# A nanobody against nuclear transport factor 2

The target was nuclear transport factor 2 from *Agaricus bisporus*.

Target sequence: MDLAAQFTQFYYPTFAANRAGLAALYRDDSKLTWEGGQVVGQAAIVEKLTTLPFQKVEHKVLTTDMQPMENNNLIIVVTGLLVVDDSQNPLQFSQAFVLKQVEQSFYVQNDVFRLNYGS

Starting nanobody, numbered sequentially along the chain: QVQLQQSGGGLVQAGGSLRLSCAASGRNFAILGAGWFRQAPGKEREFVGGIEWFTNATTYADSVRGRFTISRDDAKATVYLQMNSLKPEDTAVYYCATAIYDYDDPSGEVKLIWGQGTQVTVSS

Here is the predicted structure of the unmutated complex.
């Protein structure tokens, strides 16, 4: 199993089951852009994710790409389907993560999420 | 190549404590998780506990929960197993296993690397 698969197989089930559990992935310099809205820092990101307007969510990952970057950072790009509150109309999404390496560990330094409305 | 070096085993009286260490060394790698396993004579290797690196979440086998603690030191690329309230039943060779991502491997594969083992003997 590659690193991108391990990351997404941890991230998305945690998002579905307990979004507050993602807090440890983000730090003070982390940035999230959610549908064009930008927040900075662990606390603001966790607040944004936990206040999204749905009770139940599932990500069905369709594609995952990963590239190494400078300073041993990694970019991961995910496309897939988002099912909100058991809707019969899944939404297409794209999400990009930049994982920053710190002392043989990673955190999410950048996180960009977009719903793909036929664009 | 990433190598694991274990240390900290030995002989201890029942009720005592030991701390095992498992240090990773090498070039251009990251750690995604680590686990401790043990094997008593004539028995199969069994899971003792593990730590997931993304969130620092730990899990433990029922037989050691409350007595053993896993921790890490990222600067030293080292994982520890603190063993307290040791019992004769804890006597075994303890192995660490570490999930390693090698930046020089373009496949992105995460590999499980095993330490050499260290003997822990708990006398009654």
């Amino acid at each position: 199993m590659d690193l991108a698969a391990q990351f997404t197989q941890f991230y998305y089930p945690t998002f579905a089951a307990n979004r507050a559990g993602l807090a440890a992935l983000y730090r003070d310099d982390s940035k999230l852009t959610w549908e064009g809205g930008q927040v900075v820092g662990q606390a603001a990101i966790v607040e944004k994710l936990t206040t999204l307007p749905f009770q139940k969510v599932e990500h069905k990952v369709l594609t995952t790409d990963m590239q190494p970057m400078e300073n041993n950072n990694l970019i991961i790009v995910v496309t897939g389907l988002l099912v909100v509150d058991d809707s019969q109309n899944p939404l297409q999404f794209s999400q990009a993560f930049v994982l920053k390496q710190v002392e043989q560990s990673f955190y999410v330094q950048n996180d960009v999420f977009r719903l793909n409305y036929g664009s | 190549q990433v190598q694991l070096q274990q240390s900290g085993g030995g002989l201890v009286q029942a009720g005592g404590s030991l701390r095992l260490s498992c240090a990773a060394s090498g070039r251009n790698f990251a750690i995604l998780g680590a686990g401790w396993f043990r094997q008593a004579p004539g028995k199969e290797r069994e899971f003792v506990g593990g730590i997931e690196w993304f969130t620092n979440a730990t899990t433990y086998a029922d037989s050691v929960r409350g007595r053993f603690t896993i921790s890490r030191d990222d600067a030293k690329a080292t994982v520890y197993l603190q063993m307290n309230s040791l019992k004769p039943e804890d006597t075994a060779v303890y192995y660490c296993a570490t999930a390693i991502y090698d930046y020089d491997d373009p496949s992105g594969e995460v590999k499980l690397i095993w330490g050499q083992g260290t003997q822990v003997t708990v006398s009654s």

Every structure and every effect on binding described here came from computation, not from experiment.

## The CDR3 backbone and CDR1

We began with the nanobody's glycine 108 to isoleucine, which was predicted to be harmful relative to the parent, meaning the best design so far. Gly108, in CDR3, had formed a backbone-to-backbone hydrogen bond with the target's Leu3. The variant could not be placed reliably. Perhaps a branched side chain hindered the close approach that this bond required.

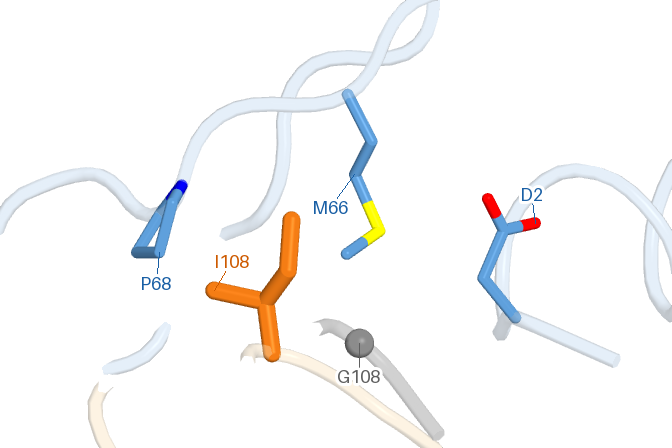
Glycine 108 to isoleucine near the target's Asp2, Met66 and Pro68, with the old side chain gray, the new one orange and target residues blue. Dashes in these pictures mark polar contacts in a single prediction; the text goes by what most predictions agree on, which may be fewer bonds.

The next step combined asparagine 28 to serine with alanine 30 to glutamate in CDR1, and was predicted to be severely damaging. Asn28 had hydrogen-bonded to the target's Asn72, and Ala30 had rested against its Phe106. No dependable pose emerged. A shortened polar side chain or a charge beside an aromatic ring could each have been responsible.

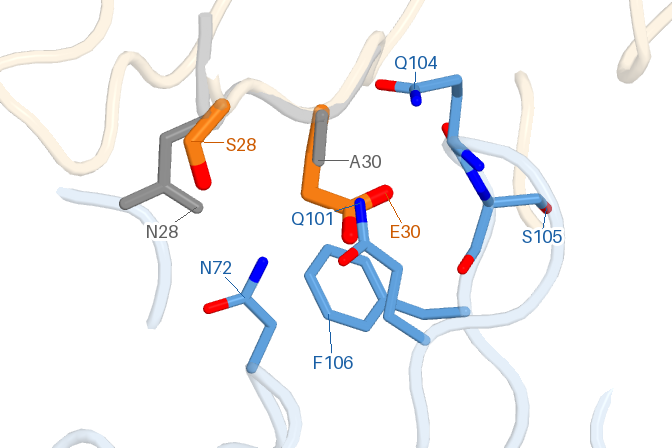
Asparagine 28 to serine and alanine 30 to glutamate, overlaid on the parent's pose near the target's Asn72, Gln104 and Phe106.

Between those positions, phenylalanine 29 to glutamate was also predicted to be harmful. Phe29 had lain against the target's Gln104 while its backbone bonded to Gln101. The variant's placement was uncertain, but glutamate may have been a poor substitute for the ring's flat, nonpolar face.

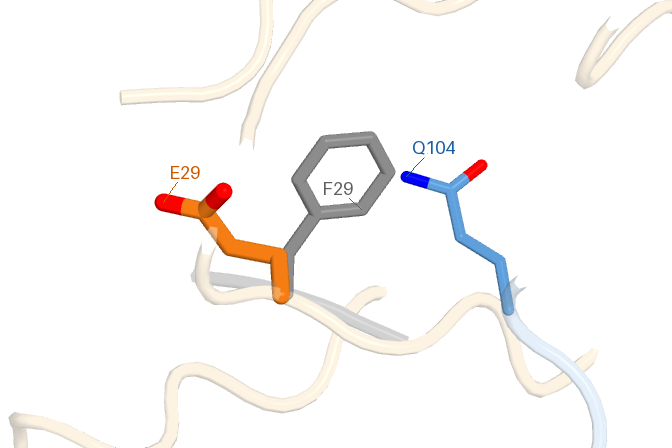
Phenylalanine 29 to glutamate beside the target's Gln104.

## CDR2 and its neighbouring loops

Three replacements came together next: phenylalanine 54 to tyrosine, tyrosine 101 to serine and glycine 108 to arginine. The predicted harm was large. In CDR2, Phe54 had sat among the target's helical residues Phe7, Phe10 and Leu25. In CDR3, Tyr101 had covered the target's Leu3, Met66 and Leu74. This step disturbed both hydrophobic patches as well as the glycine, and left no trustworthy pose to help assign blame.

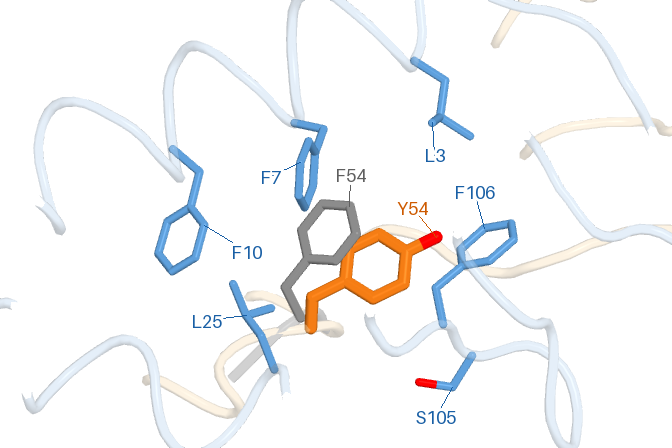
Phenylalanine 54 to tyrosine, overlaid on the parent's pose near the target's Phe7, Phe10 and Leu25.

Back in CDR1, phenylalanine 29 to tryptophan was predicted to be damaging. The model could not settle how this variant sat. Since tryptophan is aromatic too, the position beside the target's Gln104 seemed to depend on size or shape as well.

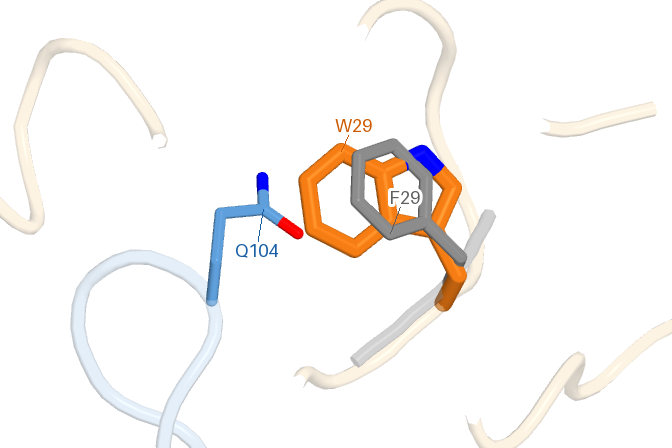
Phenylalanine 29 to tryptophan beside the target's Gln104.

Pairing phenylalanine 54 to leucine with threonine 55 to tyrosine was likewise predicted to be harmful. Thr55 had touched the target's Phe10, Ala24 and Leu25, next to the Phe54 site. With no reliable pose, we could only suspect that leucine filled too little space, that tyrosine needed too much, or both.

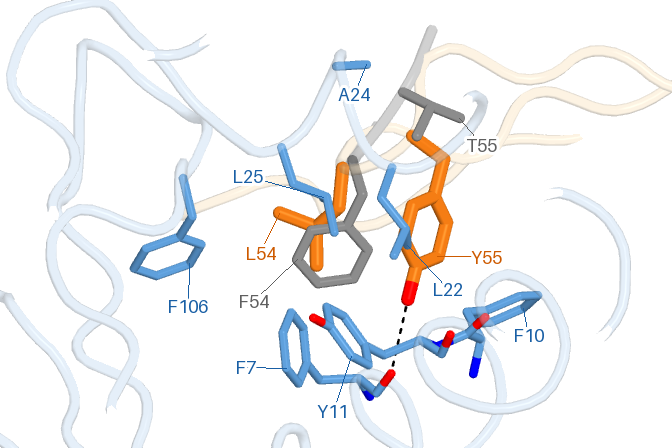
Phenylalanine 54 to leucine and threonine 55 to tyrosine near the target's Phe7, Phe10, Ala24 and Leu25.

Then came phenylalanine 54 to tryptophan with valine 110 to leucine, a step predicted to be helpful. Trp54 kept the target's Phe7 and Phe10, gave up Leu25, and reached Leu3, Leu99 and Phe106. In CDR3, Leu110 preserved valine's backbone bond to the target's Met1 and its contacts with Leu3 and Gln6, while adding Asp2. The nanobody's Phe29 and Leu32 also gained backbone hydrogen bonds to the target's Gln104 and Gln6, respectively. Fuller coverage of the hydrophobic patch was a plausible explanation, though neither replacement was tested alone. This design became the parent.

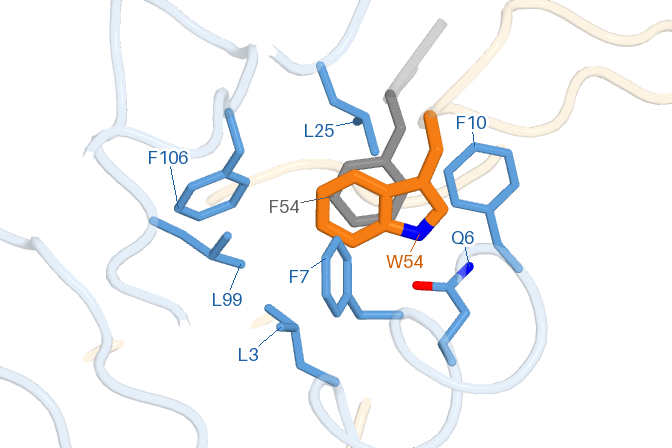
Phenylalanine 54 to tryptophan among the target's Leu3, Phe7, Phe10, Leu99 and Phe106.

## CDR3 and the adjoining CDR1 residues

Alanine 30 to proline, tyrosine 101 to valine and tyrosine 103 to phenylalanine were together predicted to be highly damaging. Tyr103 had lain against the target's Asn72, Leu74, Gln101 and Phe106, hydrogen-bonding to Gln101 and the backbone of Asn72. The variant had no credible pose. Removing that hydroxyl, shrinking residue 101 or stiffening CDR1 might each have contributed.

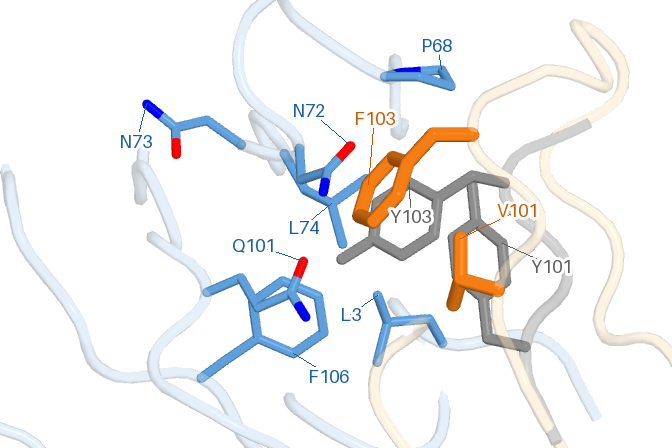
Tyrosine 101 to valine and tyrosine 103 to phenylalanine near the target's Leu3, Asn72, Leu74 and Gln101.

On its own, tyrosine 103 to lysine was predicted to be very harmful. Lysine still touched the target's Asn72 and bonded to Gln101, but it lost Leu74, Phe106 and the bond to the Asn72 backbone. The nanobody's Asn28 also lost its bond to Asn72. Apparently a flexible, charged chain could not stand in for the ring.

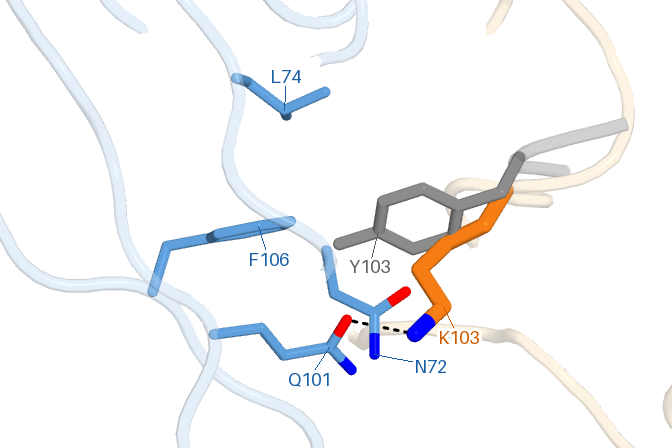
Tyrosine 103 to lysine near the target's Asn72, Leu74, Gln101 and Phe106.

The following step made tryptophan 54 to phenylalanine, tyrosine 103 to leucine and leucine 110 to valine, and the predicted effect was damaging. Phe54 returned to its smaller footprint on the target's Phe7, Phe10 and Leu25. Leu103 touched only the target's Asn72 and made no hydrogen bonds, while Val110 kept the contacts leucine had made. The losses at 54 and 103 therefore looked the likelier causes.

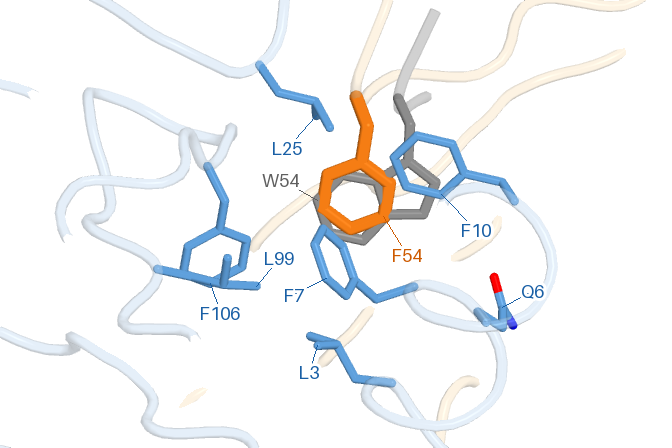
Tryptophan 54 to phenylalanine near the target's Phe7, Phe10, Leu25, Leu99 and Phe106.

Severe harm was predicted for isoleucine 31 to leucine, leucine 32 to phenylalanine and tyrosine 101 to threonine. Ile31 had offered a backbone bond to the target's Gln104, and Leu32 had nestled against its Leu3, Gln6 and Phe106. The complex could not be modelled with confidence. Crowding at 32 or lost coverage at 101 were possible reasons.

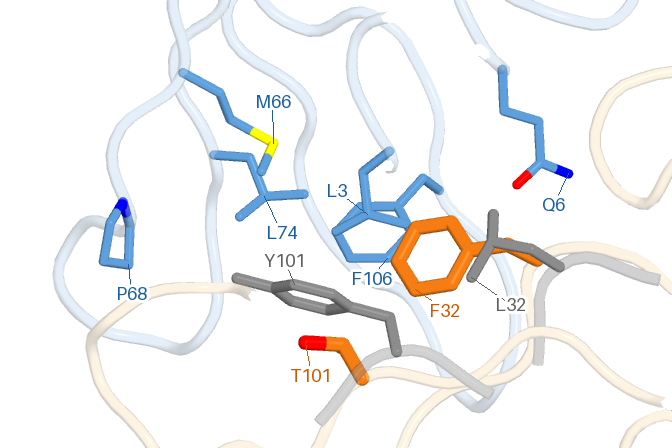
Leucine 32 to phenylalanine and tyrosine 101 to threonine near the target's Leu3, Gln6, Met66 and Phe106.

Glutamate 109 to aspartate was predicted to be harmless, with no real gain. Both side chains merely grazed the target's Met1 and Asp2, which probably explained why shortening one mattered so little. The nanobody's Phe29 lost its backbone bond to the target's Gln104 at no evident cost. The parent stayed.

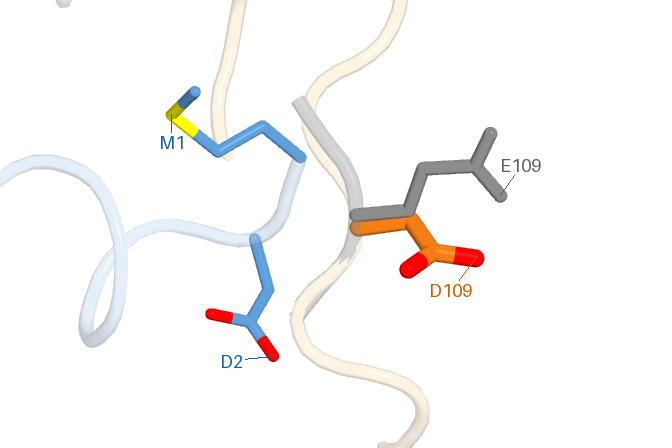
Glutamate 109 to aspartate beside the target's Met1 and Asp2.

Isoleucine 31 to tyrosine, tyrosine 101 to leucine and serine 107 to tyrosine formed a step predicted to be strongly damaging. Ser107 had only brushed the target's Asp2, and the variant's position could not be established. Every design lacking Tyr101 had fared much worse, suggesting that its broad ring mattered, although each carried other replacements too.

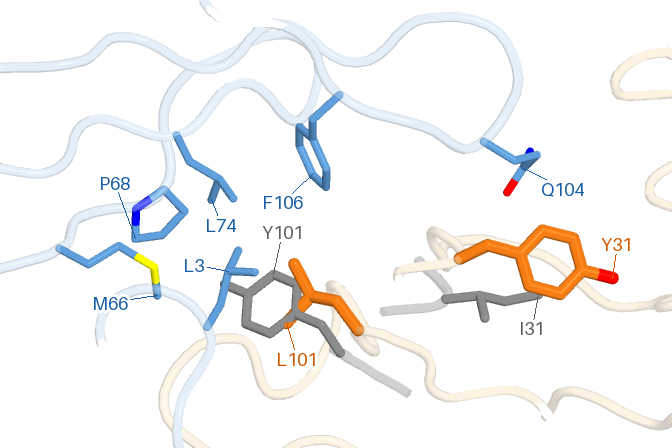
Isoleucine 31 to tyrosine and tyrosine 101 to leucine near the target's Leu3, Met66, Leu74 and Gln104.

## Around the target's Gln101 and its amino terminus

Next, phenylalanine 29 to tryptophan, threonine 55 to valine and tyrosine 103 to histidine were jointly predicted to be advantageous. Trp29 kept the contact with the target's Gln104 and the backbone bond to Gln101. Val55, similar to threonine in shape but nonpolar, touched the target's Ala24 as well as Phe10. His103 gave up the target's Leu74 and the bond to the Asn72 backbone, yet still lay against Asn72 and Phe106 and bonded to Gln101. A compact polar ring apparently sufficed there. No single replacement could take the credit, and all three passed into the new parent.

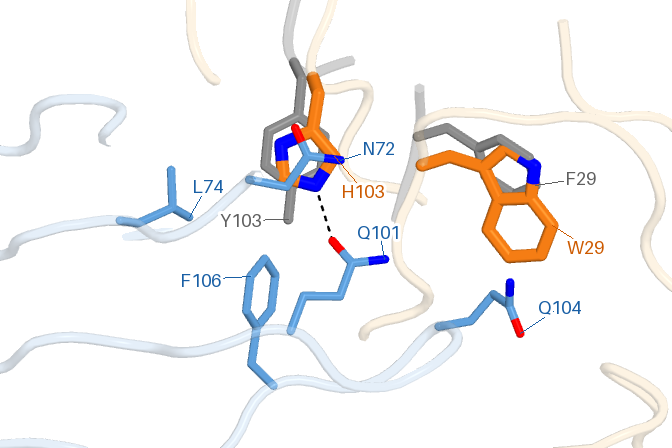
Phenylalanine 29 to tryptophan and tyrosine 103 to histidine near the target's Asn72, Gln101, Gln104 and Phe106.

From there, tryptophan 29 to phenylalanine was predicted to be helpful, and it was carried forward. Residue 29 kept the same contacts, so they did not explain the gain, although the nanobody's framework residue Ala75 acquired a backbone bond to the target's Glu103. Phenylalanine had now outdone tryptophan in two backgrounds. The preceding gain thus presumably came from Val55, His103 or both.

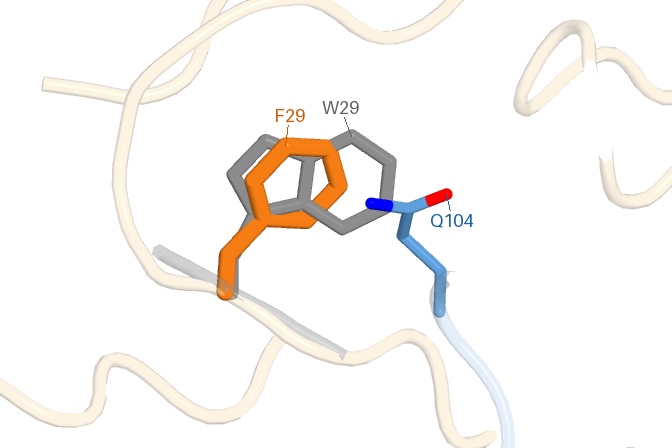
Tryptophan 29 to phenylalanine beside the target's Gln104.

Repeated in this parent, glutamate 109 to aspartate was predicted to be tolerated, leaving things about level. Again either residue only skimmed the target's Met1 and Asp2, and glutamate was retained.

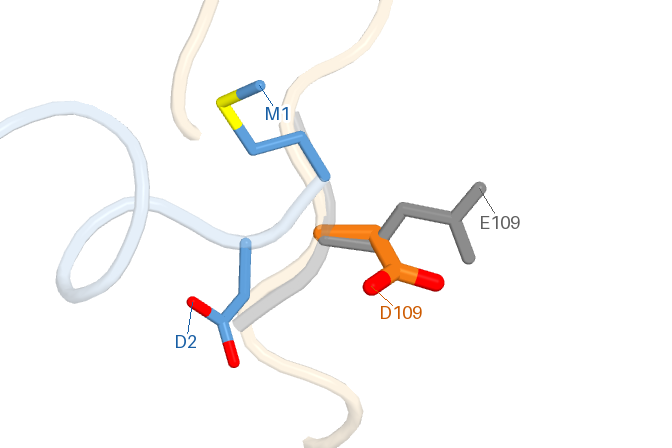
Glutamate 109 to aspartate near the target's Met1 and Asp2.

Histidine 103 to arginine was predicted to be harmful, and the parent was kept. Arginine hydrogen-bonded to the target's Asn72 and Gln101 but lost Phe106. Meanwhile the nanobody's Asn28 lost its bond to Asn72, and Tyr101 left the target's Met66. As with lysine, polar contacts seemed unable to compensate for the missing ring.

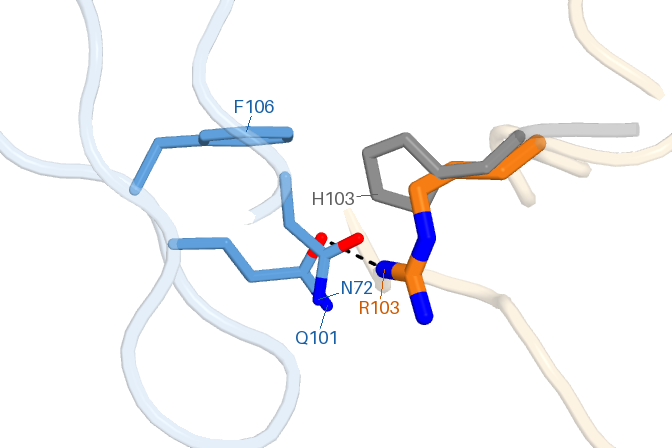
Histidine 103 to arginine near the target's Asn72, Gln101 and Phe106.

## The whole interface

The best design came from the step that restored Phe29. It differed from the start by Trp54, Val55, His103 and Leu110, had a confidently modelled interface, and was predicted to bind far better.

Final sequence: QVQLQQSGGGLVQAGGSLRLSCAASGRNFAILGAGWFRQAPGKEREFVGGIEWWVNATTYADSVRGRFTISRDDAKATVYLQMNSLKPEDTAVYYCATAIYDHDDPSGELKLIWGQGTQVTVSS

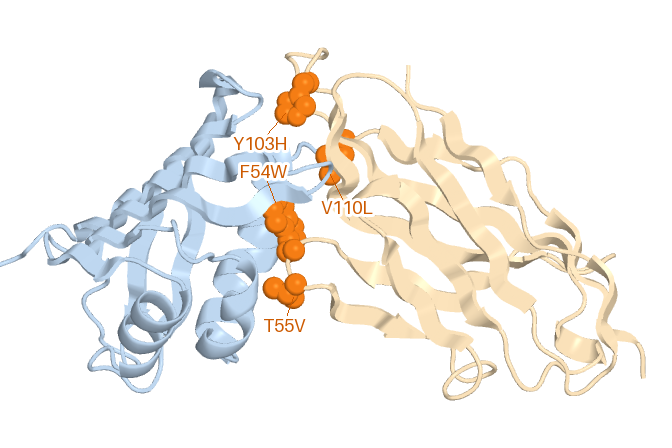
The final complex, with the target pale blue, the nanobody pale orange and side chains that differ from the start as orange spheres.

So what did this target want? The predictions favored a large aromatic residue at nanobody position 54, spanning the target's Phe7, Phe10, Leu99 and Phe106, with a small nonpolar neighbour at 55. They favored keeping Tyr101 over the target's Leu3, Met66 and Leu74, and a hydrogen-bonding ring at 103 that reached both its Gln101 and Phe106. Much of this evidence came from combined replacements.

Around that core, the predictions favored phenylalanine at 29, glycine at 108 and an aliphatic residue at 110, with the last two joined by backbone bonds to the target's amino terminus. Position 109 accepted either acidic residue. The clearest things to avoid were lysine or arginine at 103, glutamate or tryptophan at 29, and a bulky branched side chain at 108.